Mutating a minibinder against a Chloroflexota NERD domain-containing protein

The target is a NERD domain-containing protein from a Chloroflexota bacterium.

Target sequence: MITHHPSSPRHFGLRGLSPFGPDRLATALAHALDDRYHYVRHVLTPGAAPIDAVLVGPSGTWTFIHGRETGRFRRRNGHWYRWNPTTDSWIPWEAREVTAARLAGHRLELLLDRAALPAAVRACLCPARGADVSWEPDQRPGIDAPSSDALERFAATIDGDEVLAQAQVDRIVALLDPRQPVVRLATSPGR

Starting binder: MISDKEVKELLEEVLKKSKDPDIKQKAIDVFEKFLDADEEEKESIKNEALDVYDEYEEEKRKQ

Here is the predicted structure of the unmutated complex.
Amino acid sequence: MITHHPSSPRHFGLRGLSPFGPDRLATALAHALDDRYHYVRHVLTPGAAPIDAVLVGPSGTWTFIHGRETGRFRRRNGHWYRWNPTTDSWIPWEAREVTAARLAGHRLELLLDRAALPAAVRACLCPARGADVSWEPDQRPGIDAPSSDALERFAATIDGDEVLAQAQVDRIVALLDPRQPVVRLATSPGR
Amino acid sequence: MISDKEVKELLEEVLKKSKDPDIKQKAIDVFEKFLDADEEEKESIKNEALDVYDEYEEEKRKQ
């Protein structure tokens, strides 16, 4: 898997340490996926918060938002719940990060569609480093949302049937990271 | 006055069913404002959501 790093934030990069340290998802994906897959971190979109990452490869395109909320969650009959261990009960939960992840997917779909590129995108909410997340079995959020202990298992499901040709993957990557030398299509003869 | 849940449902319908990328972009922008809004801001944003939904209903009538 080819990883595309963001430009260092000017103020945070003065000490040589990146505020964009290793993410748990990138590690799991790099183990499961070959160099046909591109992982583009910190994708900028006009007028919106950055998308934490986008994965592009033969089996499709994913957006990732790194969720910071820790807990045990479920979706039931169109409603969202969080486990309250103090009262041993499910309480209503706004699921703000699920909605944010879904919207990031829609933003990328519109960007790709306006560029006349294949615009099918799968949204994912994945746990940030240090977030401990579990989803009630069979009560999943309706987008890709791996629990903290399932990141490797999720990554193993990514590779599959080819829905994007390599030229389409390369064009999408070039749109998302126009500054990355690896994405210059005229100079990439398939290493 | 429409509820927070109703606002989310209207915007989700627009995102799912509209074929106009400009209307879908407006729906996304309003939805993101709504997620970040405090209670004082929500009334104005709910009116924006209704305006986007009106554009979507006009789109449906032209089909």

All structures and binding outcomes here are computational predictions, not experimental measurements.

Step 1 makes I28A in helix 2 of the starting binder, our initial reference. The model cannot place this binder reliably on the target, so Ile28 has no assignable partners. The mutant is less likely to bind, by the model, and is dropped. It also lacks a settled position, leaving no contacts to explain the decline.

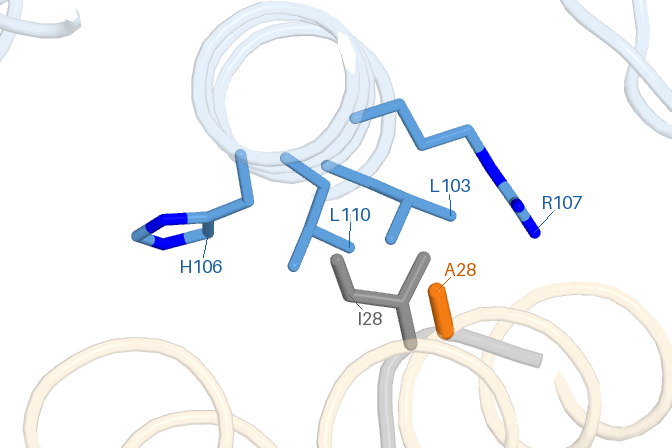
I28A near target Leu103, His106, Arg107 and Leu110, with the old side chain gray, the new one orange and target residues blue. Only one of the repeated predictions is pictured each time, with dashes for its possible hydrogen bonds; the text follows the consensus of the predictions, so the two can differ.

Step 2 combines D29E and E32N in helix 2, where neither original residue has defined contacts. The model rates the pair less likely to bind, and the reference stands. Placement remains uncertain, and the two effects cannot be separated.

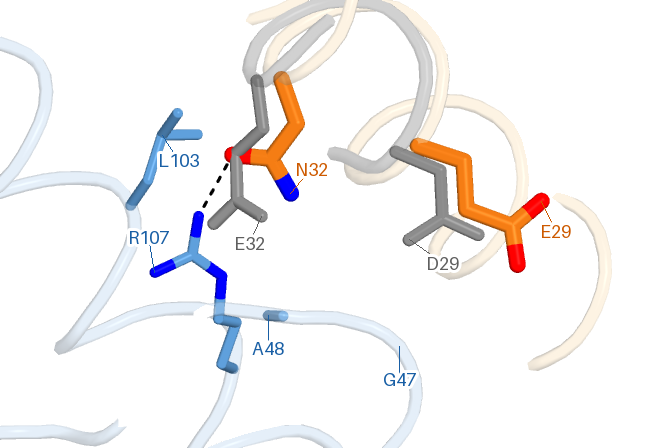
D29E and E32N with target Gly47, Ala48, Leu103 and Arg107.

Step 3 tries L35I, at another helix 2 residue with unknown partners. The predicted chance of binding is essentially unchanged, and Leu35 stays. With neither design reliably docked, this says little about what the position prefers.

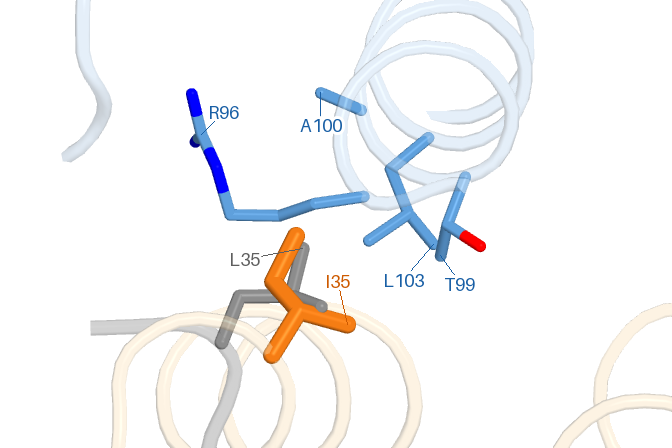
L35I with target Arg96, Thr99, Ala100 and Leu103.

Step 4 makes E32Y, replacing a glutamate with no established contacts. By the model, this design is more likely to bind, and it becomes the reference. The binder now has a defined position, with Tyr32 lying against target Ala48, Leu103 and Arg107 and hydrogen bonding to that arginine. A ring with a polar tip plausibly suits this partly nonpolar, partly charged patch.

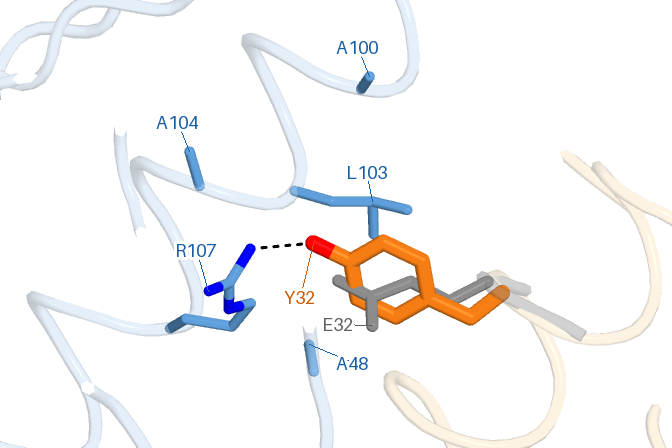
E32Y with target Ala48, Ala100, Leu103, Ala104 and Arg107.

Step 5 introduces L15V in helix 1, where Leu15 rests against target His106. Binding becomes far less likely in the model, so leucine is retained. The mutant no longer docks reliably. Valine is shorter and less suited to a helix, so it may both miss the histidine and unsettle the binder's fold.

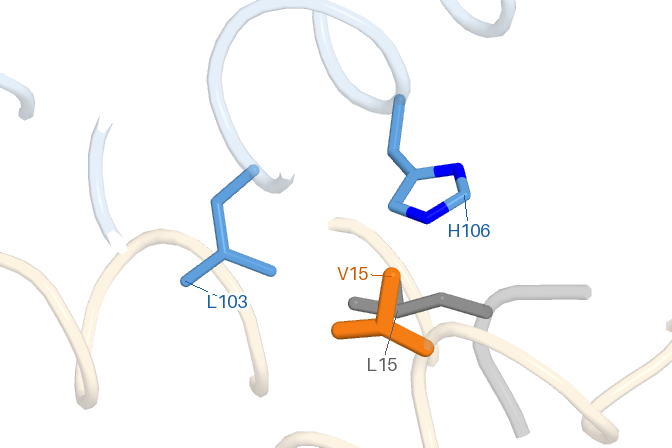
L15V with target Leu103 and His106.

Step 6 tests L35P. Leu35 touches target Thr99, and its backbone hydrogen bonds to target Arg96. The model finds the mutant much less likely to bind, and it is discarded. No dependable interface remains, probably because proline lacks the amide hydrogen a helix needs and distorts this part of helix 2.

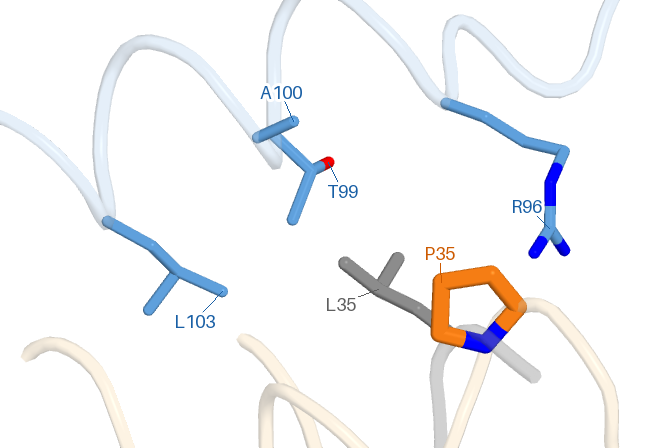
L35P laid onto the reference pose, with target Arg96, Thr99, Ala100 and Leu103.

Step 7 pairs K24D with Y32D in helix 2. Lys24 leans on target Leu110, while Tyr32 covers target Ala48, Leu103 and Arg107. The predicted likelihood of binding falls sharply, and the reference is unchanged. The model cannot settle on a placement. Short, charged aspartates would probably cover the two leucines poorly, though either mutation could be responsible.

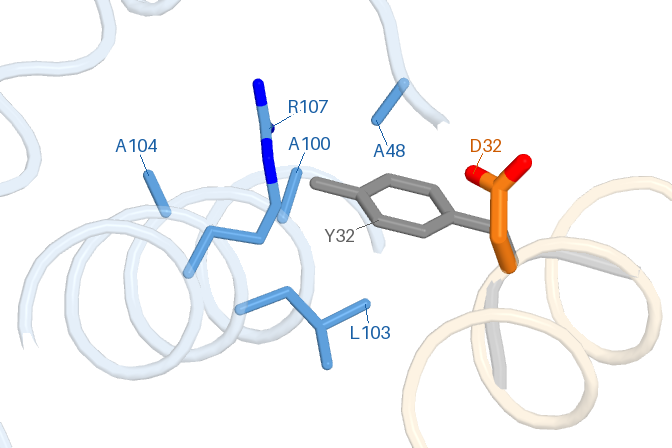
Y32D laid onto the reference pose, with target Ala48, Ala100, Leu103, Ala104 and Arg107.

Step 8 makes P21F and Q25R near the start of helix 2. Pro21 meets target Arg114 through packing and a backbone hydrogen bond, and Gln25 touches target Leu110. This variant is far less likely to bind, by the model, and is set aside. Its position on the target becomes uncertain. Arg25 might be repelled by target Arg114, or phenylalanine might fit the helix start badly, but neither is tested alone.

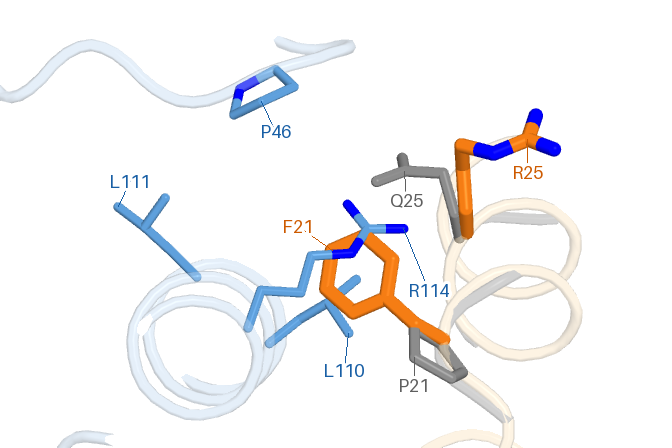
P21F and Q25R laid onto the reference pose, with target Pro46, Leu110, Leu111 and Arg114.

Step 9 tries E12F in helix 1. Glu12 forms a salt bridge with target Arg102, and both touches and hydrogen bonds to target His106. The mutant is predicted to bind much more tightly and takes over as the reference. Phe12 sits among target Thr99, Arg102, Leu103 and His106. Elsewhere, binder Lys5 reaches target His79, and binder Asp36 loses its salt bridge to target Arg96. Burying a broad ring against the target helix probably outweighs the lost polar bonds, for which water competes.

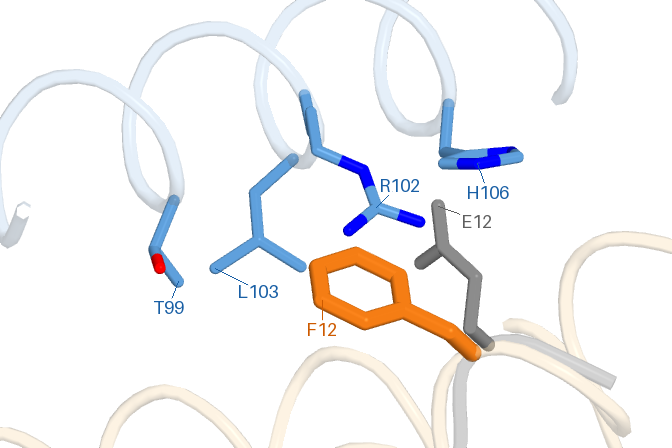
E12F with target Thr99, Arg102, Leu103 and His106.

Step 10 combines K5E in helix 1 with Y32E. Lys5 contacts target His79, and Tyr32 still occupies the patch formed by target Ala48, Leu103 and Arg107. Tighter binding is predicted, and both mutations carry forward. Glu5 has no stable partner, while the restored Glu32 touches Ala48 and Leu103 and forms a salt bridge with Arg107. Binder Ile28 gains contact with target Leu110, and binder Asp4 approaches the similarly charged target Glu94. The salt bridge may help, as may a more negative binder facing an arginine-rich surface, but neither mutation can take sole credit.

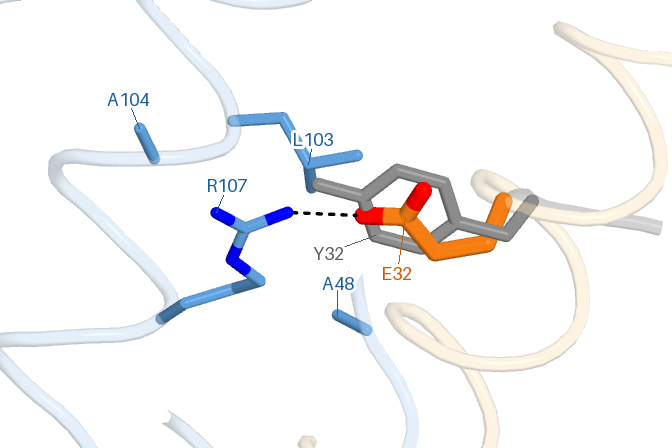
Y32E with target Ala48, Leu103, Ala104 and Arg107.

Step 11 introduces P21K, where Pro21 still lies against target Arg114 and accepts its hydrogen bond through the backbone. Predicted binding is about the same, so the reference keeps proline. Lys21 preserves both interactions, touches target Leu110 and Asp113, and forms a salt bridge with the aspartate. The cost of ordering a flexible, exposed lysine may cancel these additions.

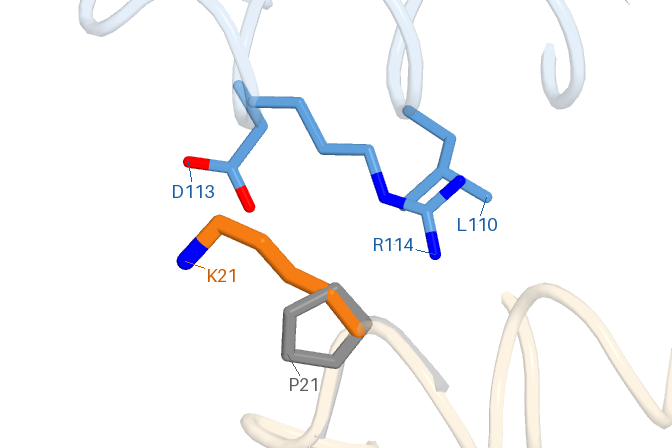
P21K with target Leu110, Asp113 and Arg114.

Step 12 tests E32R. Glu32 pairs with target Arg107 and contacts target Ala48 and Leu103. The model makes this mutant far less likely to bind, and glutamate stays. Reliable docking is lost, most likely because a positive charge now faces Arg107, which accommodates both tyrosine and glutamate in earlier references.

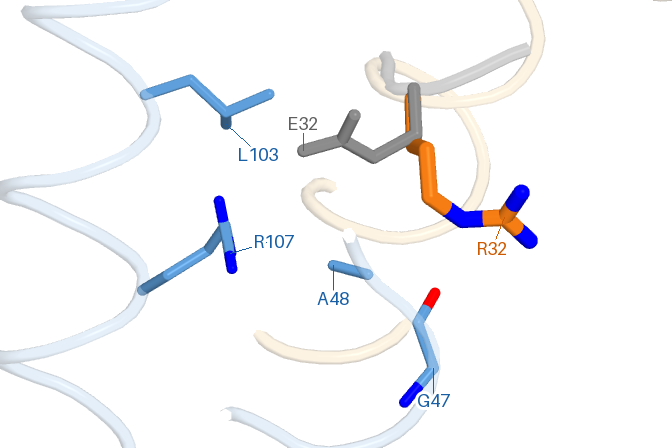
E32R with target Gly47, Ala48, Leu103 and Arg107.

Step 13 makes F12E, at the residue spanning target Thr99, Arg102, Leu103 and His106. The design is predicted to bind much more weakly and is dropped. Glu12 offers only a salt bridge to Arg102. Binder Ile28 picks up target His106, but binder Pro21 loses its hold on target Arg114. This mirrors step 9 in a different background and supports the idea that nonpolar coverage matters more here than charge pairing.

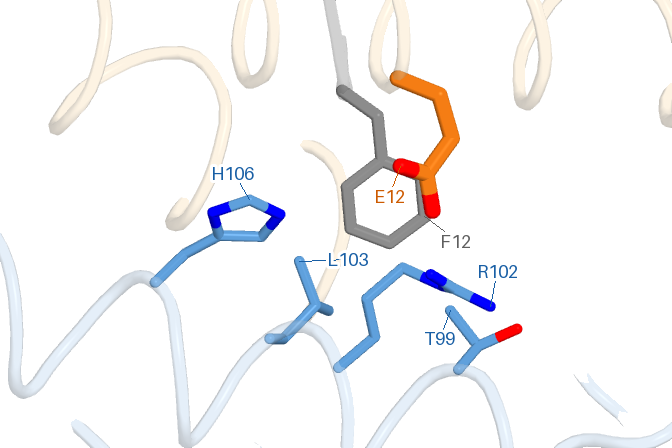
F12E with target Thr99, Arg102, Leu103 and His106.

Step 14 tries L35V, where Leu35 contacts target Thr99 and bonds through its backbone to target Arg96. Much weaker binding is predicted, and the reference holds. Val35 only grazes those two residues, and binder Phe12 also loses contact with Thr99. Valine probably lacks the reach to seat this end of the interface. The longer isoleucine makes little difference in step 3, though that design has no defined interface to disturb.

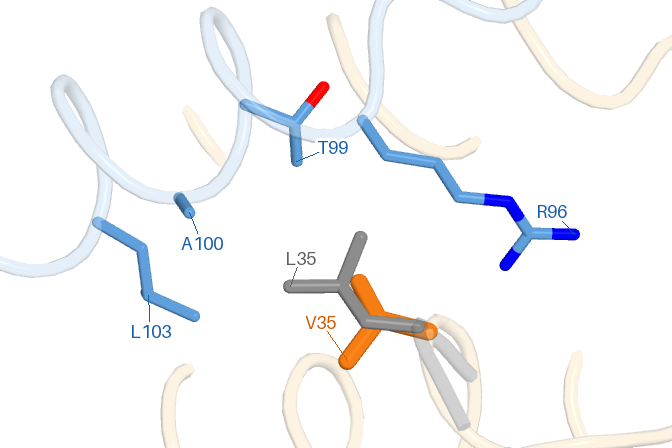
L35V with target Arg96, Thr99, Ala100 and Leu103.

Step 15 introduces F31L in helix 2, where Phe31 lies against target Thr99 and Leu103. The mutant is predicted to bind more tightly and becomes the reference. Leu31 touches only Leu103, but binder Ile28 now reaches Leu103 too, and binder Leu35 gains target Ala100. Binder Lys16 no longer sits near the like charge of target Arg102, while binder Glu32 gives up target Ala48. The smaller side chain may let its neighbours settle closer to the target.

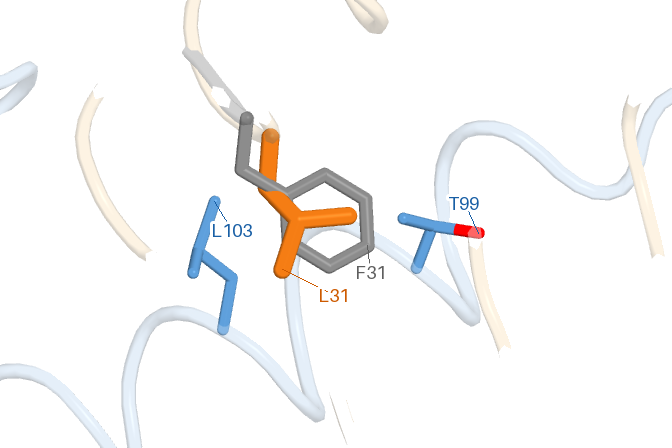
F31L with target Thr99 and Leu103.

This last reference is the best design overall. It differs from the start by K5E, E12F and F31L, has a confidently modelled interface, and is far more likely to bind, by the model.

Final binder: MISDEEVKELLFEVLKKSKDPDIKQKAIDVLEKFLDADEEEKESIKNEALDVYDEYEEEKRKQ

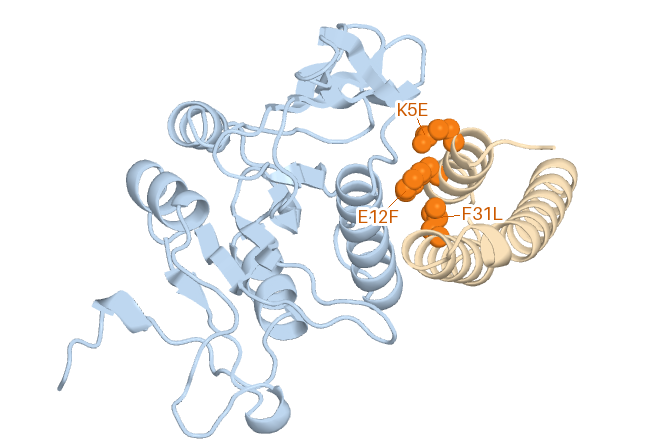
The final complex, with the target pale blue, the binder pale orange and side chains that differ from the start as orange spheres.

The predictions favor a binder that covers the target helix from Thr99 to Leu110 with nonpolar side chains. On the binder, the clearest preferences are phenylalanine over glutamate at 12, and leucine over valine at 15 and 35. Leucine does better than phenylalanine at 31, so more bulk is not always useful. Ile28 completes this surface, with Lys24 and Gln25 flanking target Leu110.

Around that centre, the favored design meets target arginines with acidic side chains: binder Glu9 with Arg75 and Arg102, Asp22 with Arg114, Glu32 with Arg107, and Asp36 with Arg96. Of these positions only 32 is varied, and tyrosine also serves there. The backbones of binder residues 21 and 35 add hydrogen bonds to target Arg114 and Arg96, and 21 accepts proline or lysine.

The predictions argue against arginine at binder position 32, proline at 35, and the combinations K24D with Y32D and P21F with Q25R. They also give no reason to trade broad nonpolar contact for a single salt bridge.